Tuning a nanobody against a lichen thioesterase domain

The surface this nanobody covered was a patchwork of strands, helices and loops, with hydrophobic side chains lying among charged ones. It belonged to a thioesterase domain-containing protein from Lecanorineae. Every structure and outcome here was computed, and none came from an assay.

Target sequence: MAGGINEYINSHPLSRSLHANPAWAESRPHLRYPESQRKHSLTAATLIGPGRIPVPPLVFLEEGKHLVSISYLSTDLCGHVGIIHGGLLATLLDEGLARCGFSALPNKIGVTANLNINYRNPAPAGSFVVLKAETTKVEGRKVWVKGRIELLGDSIEPGKLLVEAEGLFIEPKYAKSLPKLFAYQKK

Starting nanobody: QVQLQESGGGLVQAGGSLRLSCAASGTILSKYSNGWYRQAPGKEREFVATIYRSGFTNYADSVKGRFTISRDNAKNTVYLQMNSLKPEDTAVYYCAVSDGFLRIGLGGYLYWGQGTQVTVSS

Backbone model:
Amino acid sequence: MAGGINEYINSHPLSRSLHANPAWAESRPHLRYPESQRKHSLTAATLIGPGRIPVPPLVFLEEGKHLVSISYLSTDLCGHVGIIHGGLLATLLDEGLARCGFSALPNKIGVTANLNINYRNPAPAGSFVVLKAETTKVEGRKVWVKGRIELLGDSIEPGKLLVEAEGLFIEPKYAKSLPKLFAYQKK
Amino acid sequence: QVQLQESGGGLVQAGGSLRLSCAASGTILSKYSNGWYRQAPGKEREFVATIYRSGFTNYADSVKGRFTISRDNAKNTVYLQMNSLKPEDTAVYYCAVSDGFLRIGLGGYLYWGQGTQVTVSS
């Protein structure tokens, strides 16, 4: 089951189009966490697994500008029966818009200051979805990002719009939050 | 193993120019965003300039119009051309590499260079 989900995501026309474009970087960011941090992460661990998000989302990033994230949302993520919980969608939007906006910040790190969400259509459980985000403004240590989650269509053309959002993210002033990142460079 | 090696620092008089280089081994710089940061004694490291994978660039306000970041893909090297240097530009300059994908708690940079000293005398 997980292998078929990965195959569908990887072979989808949208994925192939973005993979071929050298301006976009491709990753499964949840797999890049240090294990000591990943195991405590809501989105990289708690929500990953059978019945939930069975494979880590495939993420494409045009740094400083756009993000596209493709996921499968299984049945144990519901609010109402058969309908993905609105709070789950909000969690995905928070992380996706943040990742998009952080890439445009001077030090590429931030925190959510505001997330304004408009729910447009119910999100059926057992669906492939695509999150799309665009950085709309950068001002000093602030970044504004708009985004949406759609059903993944059969082609590059978008499927049904499920939810949209606008976020404000701020790079904190902490001296310690911009440390020498030498621990990031492995021996 | 990825290594970043800065060069081109030194002592220069105010109004002068320097060109910093950051040569990479173990990776291909054009697959990443490449940035320059600087740290003066007793101060926090600050952003100077970024060149994204797309080729788009961004600069700190304090250096805009004076500094230019560029990349030579054939040499796997990123450059910082620094013109109209001021004593306030005195710092150790670091190059850094990011693929744009943040790790929670570790910041957004995968690799950093060792730094090169730039000293601007009045």

Numbering runs sequentially along each chain, without an antibody scheme. At the start, CDR3 laid F101 across the target's A25, E26, S27, P29, V59 and L61, and paired D99 with the target's R32. CDR2 met the target around P22 and E63, while framework residues Y37 and F47 met its P106.

The first variant, G100N in CDR3, lowered predicted affinity relative to the starting design. The glycine had only grazed the target's L61, E63 and S103, and with asparagine the complex could not be modelled reliably. The loop may have needed glycine's small size or flexibility beside F101.

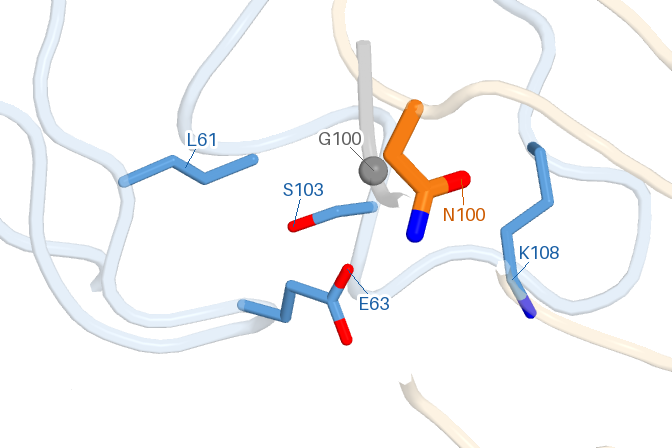
G100N near L61, E63, S103 and K108, with the old side chain in gray, the new one in orange and target residues in blue. Only one of the repeated predictions is pictured each time, with dashes for its possible hydrogen bonds; a bond that most other predictions lack is treated as absent in the text.

The predicted effect of G107Y, also in CDR3, was negative. The glycine had brushed the target's I109, and the tyrosine variant found no dependable placement, leaving no contacts to explain the loss.

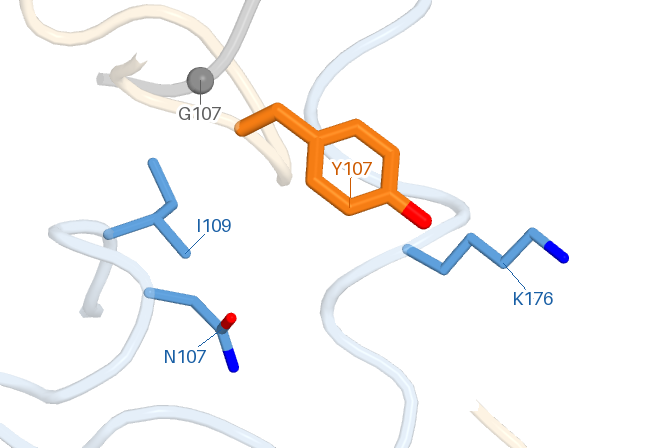
G107Y with the target's N107, I109 and K176.

With Y109W in CDR3, predicted binding worsened. The tyrosine had rested against the target's K108, whereas the bulkier tryptophan left the binding position uncertain.

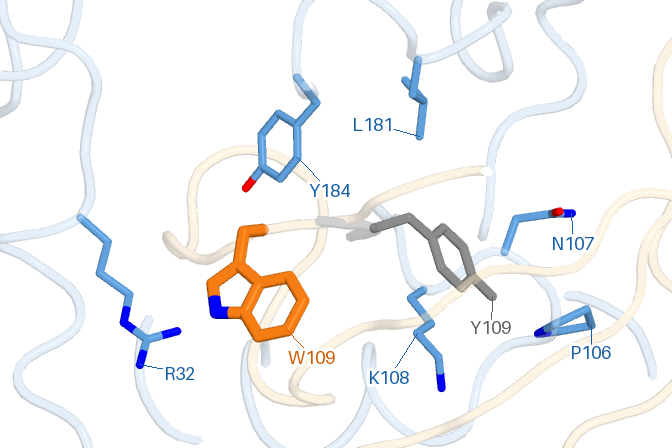
Y109W laid onto the earlier design's pose, near the target's P106, N107 and K108.

Judged against the starting design, R103M and G107Y together improved predicted binding. The nanobody shifted, and CDR3 position 103 traded arginine's contact with the target's Y184 for methionine's packing on helical residues A98, R99 and F102. A flexible, uncharged chain plausibly suited that patch and its positive arginine. The new tyrosine lay against the target's I109, and the backbone hydrogen bond to the target's R99 passed from the binder's L102 to F101. Both mutations were kept, though methionine was never tested alone.

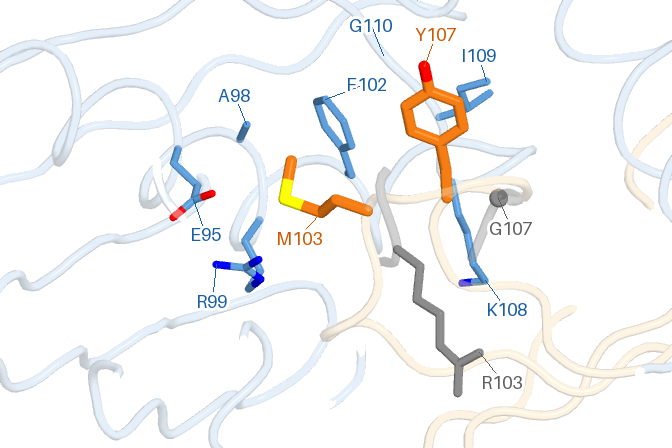
R103M and G107Y with the target's A98, R99, F102 and I109.

Consider Y109W on this new background: predicted affinity fell below that of the best design so far. The tyrosine had been touching the target's N107 and K108, and tryptophan again gave no trustworthy complex.

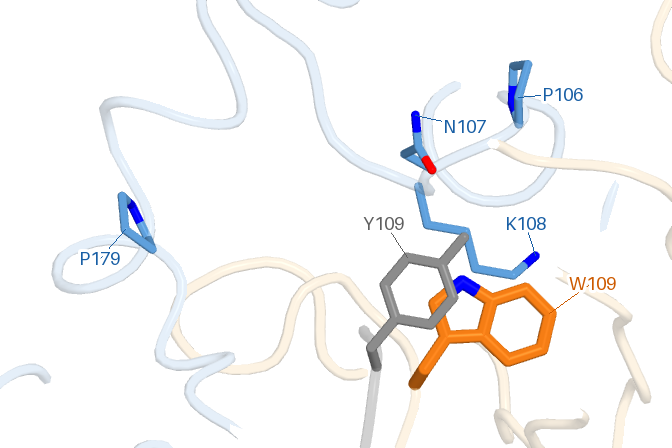
Y109W with the target's P106, N107 and K108.

The effect of F56R in CDR2 on predicted binding was positive. Phenylalanine had leaned on the target's K65, and arginine kept that contact while bringing a like charge close to it. Those contacts did not explain the gain, although the target's acidic E62 nearby may have favored a positive side chain. R56 was carried forward.

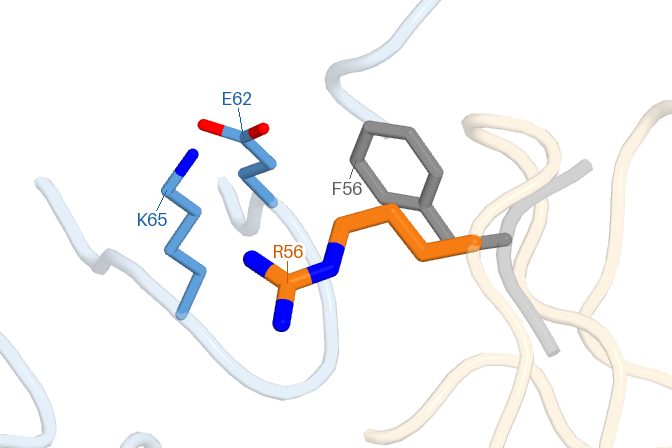
F56R with the target's E62 and K65.

When Y109W was added to the design carrying R56, predicted binding worsened. Tyrosine had hydrogen-bonded to the backbone of the target's P106 and touched N107 and K108. Tryptophan retained only K108, and the binder's M103 lost a contact with the target's E95. Tyrosine's size and hydroxyl seemed a better match for this loop.

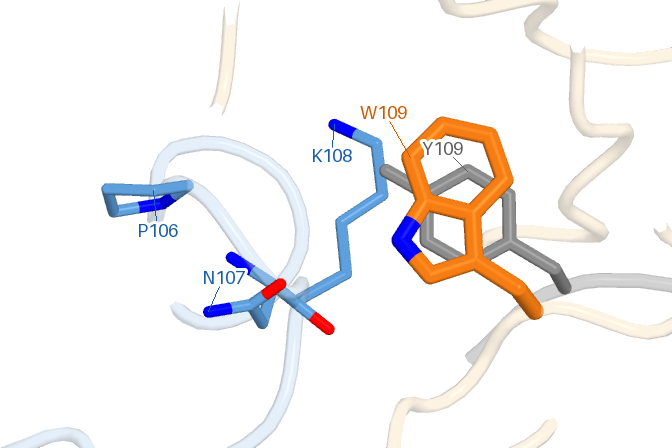
Y109W beside the target's P106, N107 and K108.

Against the best design so far, S54Y in CDR2 with G105W in CDR3 greatly diminished predicted binding. Serine had made no consistent contact, and tyrosine reached the target's P22 and A23. Glycine had skimmed the target's P179 and F182, and tryptophan merely skimmed Q37 and F182. The contacts did not account for so large a drop, and neither mutation could be singled out.

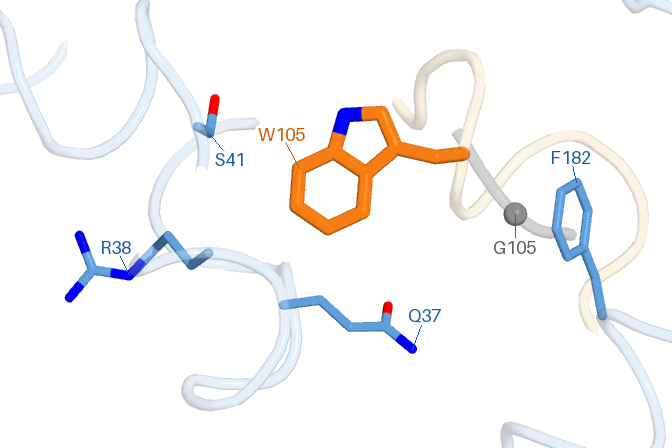
G105W with the target's Q37, R38, S41 and F182.

Next, T50S in CDR2 lowered predicted affinity. Threonine had lightly touched the target's K108, while serine made no lasting contact. The missing methyl group may have helped fill the space beside that lysine.

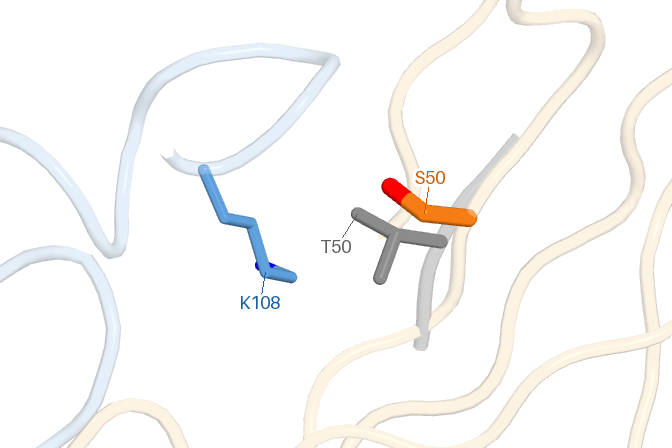
T50S with the target's K108.

The predicted effect of R53A with N58Y, both in CDR2, was strongly negative. Arginine had hydrogen-bonded to the backbone of the target's P22 and W24 and lain against A25, while asparagine had only grazed the target's A104. No reliable complex emerged. Alanine's side chain cannot make those bonds, a likely cost, though the tyrosine may have contributed.

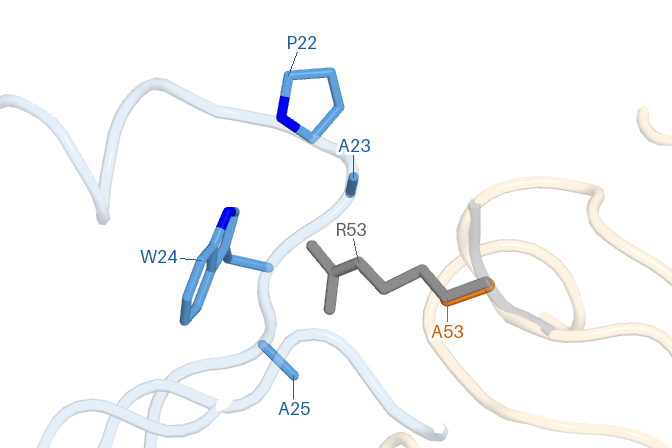
R53A laid onto the earlier design's pose, near the target's P22, A23, W24 and A25.

With Y52F in CDR2 and Y107F in CDR3, predicted binding worsened. Each mutation removed a hydroxyl. Position 52 still touched the target's E63 but lost its hydrogen bond to the S103 backbone. Position 107, which in this background had contacted the target's P179 and bonded to its K176 backbone, moved to I109. The binder's R53, L102 and M103 also lost contacts, and the cost could not be divided between the mutations.

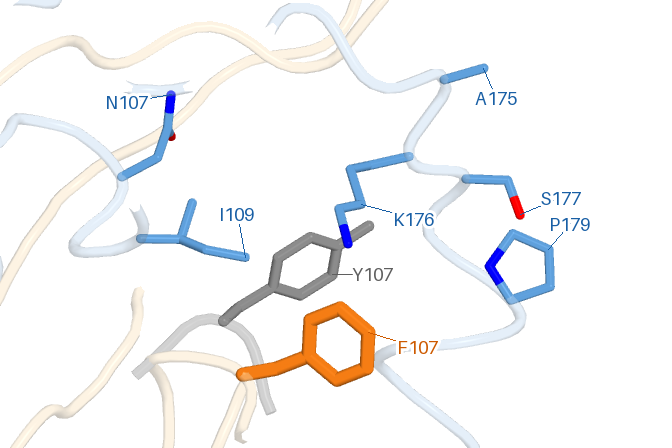
Y107F with the target's I109, K176 and P179.

Compared with the best design so far, D99E in CDR3 sharply weakened predicted binding. Aspartate had formed a salt bridge with the target's R32, and glutamate left the nanobody without a credible placement. Since the charge was unchanged, side-chain length probably mattered.

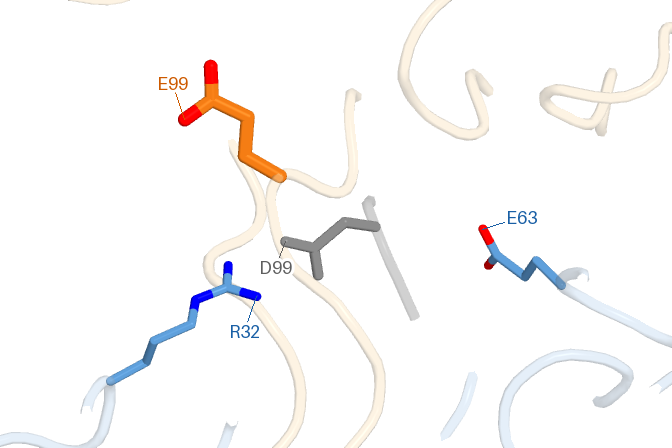
D99E laid onto the earlier design's pose, near the target's R32 and E63.

Consider R53H: predicted affinity dropped steeply. In place of arginine's bonds to the target's P22 and W24 backbone, there was no well-defined complex. Histidine is shorter and mostly neutral, so it probably could not reach and satisfy the same carbonyls.

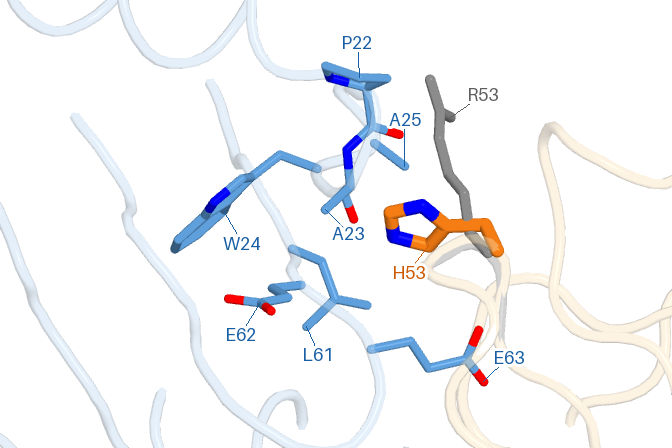
R53H laid onto the earlier design's pose, near the target's P22, W24, A25 and E63.

The effect of Y52L on predicted binding was strongly negative. Tyrosine had rested on the target's E63 and bonded to its S103 backbone, and leucine gave no dependable model. Phenylalanine had at least preserved the E63 contact, suggesting that the ring mattered as well as the hydroxyl.

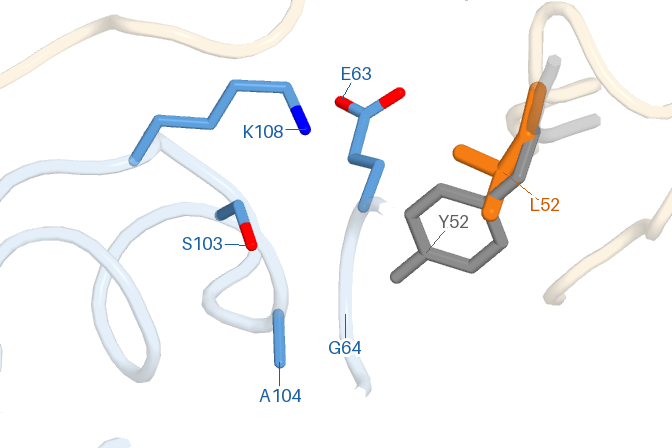
Y52L with the target's E63, G64 and S103.

With S98Y in CDR3, predicted binding improved greatly. Serine had simply touched the target's K108. Tyrosine packed against it and hydrogen-bonded to its backbone, while the binder's T50 gained packing and a hydrogen bond with the same lysine. An aromatic ring suits lysine's long hydrocarbon stem and may have held it in place for T50. This became the best design so far.

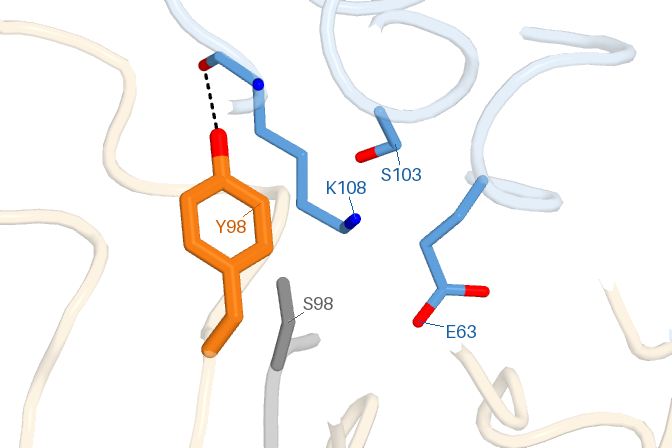
S98Y with the target's E63, S103 and K108.

Against that design, G105M with Y109K greatly diminished predicted binding. Glycine had no regular partner, while tyrosine had touched the target's N107 and bonded to its backbone. The variant could not be placed with confidence. Lysine near the target's K108, or lost flexibility at binder position 105, could each have been responsible.

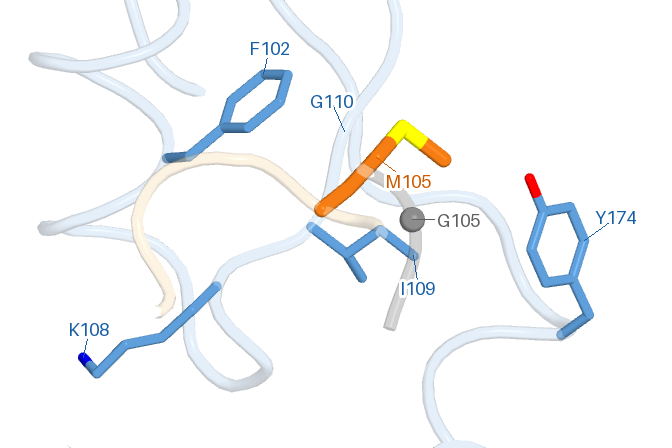
G105M with the target's F102, K108, I109 and Y174.

Together, T50R and D99E lowered predicted affinity by a wide margin. Arginine bonded to the backbone of the target's S103, L105 and P106, but replaced threonine's hydrogen bond to K108 with a nearby like charge. Glutamate lost the salt bridge to the target's R32. The nanobody shifted, and its F101 let go of the target's V59 and R99. D99E had already been costly alone, so arginine's share was unclear.

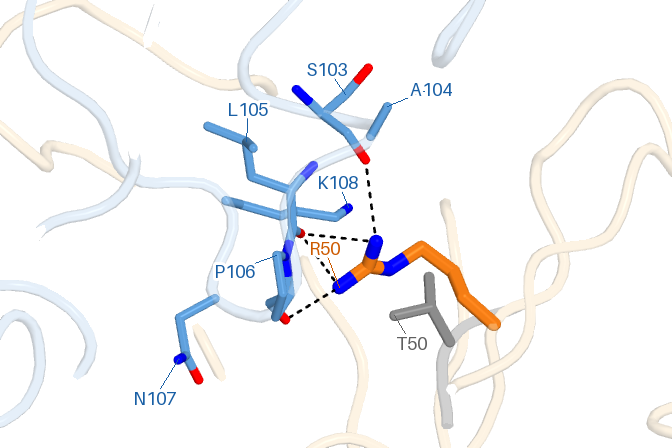
T50R with the target's S103, L105, P106 and K108.

The predicted effect of the reversion Y107G was about neutral. Tyrosine had by now settled against the target's P34, Q37 and Y184, with a hydrogen bond to Q37. Glycine bonded to Q37 through its own backbone, and as the nanobody shifted, its I104 reached the target's I109 while its Y109 lost the bond to the target's N107. The ring seemed dispensable here, hinting that R103M had driven the earlier joint gain. The tyrosine stayed.

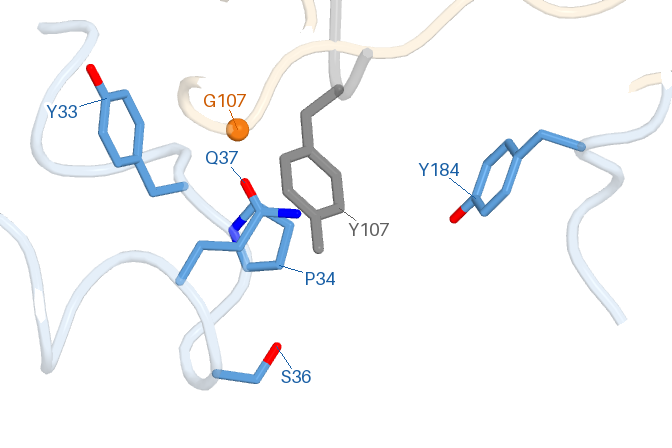
Y107G with the target's P34, Q37 and Y184.

The best design overall carried F56R, S98Y, R103M and G107Y, and was predicted to bind far better than the start. In its confidently modelled interface, R56 formed a salt bridge with the target's E62 and bonded to the E63 backbone, a possible explanation for that mutation's benefit.

Final nanobody: QVQLQESGGGLVQAGGSLRLSCAASGTILSKYSNGWYRQAPGKEREFVATIYRSGRTNYADSVKGRFTISRDNAKNTVYLQMNSLKPEDTAVYYCAVYDGFLMIGLYGYLYWGQGTQVTVSS

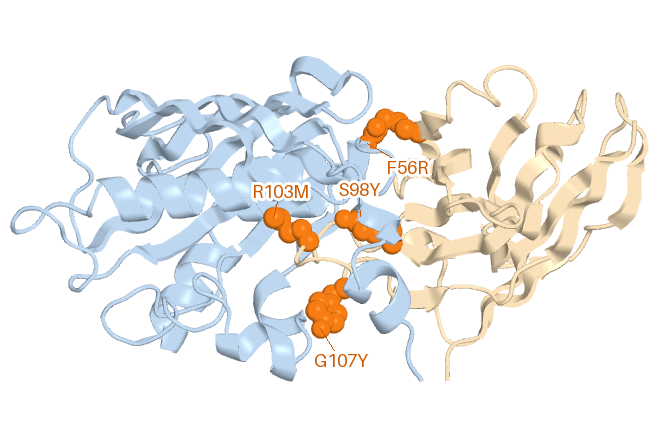
The whole final complex, with the target in pale blue, the binder in pale orange and side chains that differ from the start as orange spheres.

The predictions favored a binder that surrounded the target's K108 with tyrosine at 98 and threonine at 50, and met the neighboring loop with tyrosine at 109. They favored aspartate at 99 for the target's R32, and methionine at 103 for its A98, R99 and F102. In CDR2, they preferred tyrosine at 52 by the target's E63 and S103, arginine at 53 for the backbone around P22, and arginine at 56 near E62. The binder's F101 covered the target's strands from start to finish, though it was never varied, and position 107 accepted glycine or tyrosine in the final background.

The predictions argued against tryptophan at 109, asparagine at 100 and, less certainly, bulk at 105. They also penalized seemingly mild swaps such as D99E, T50S and R53H, suggesting that this surface wanted the right reach and shape as well as the right chemistry.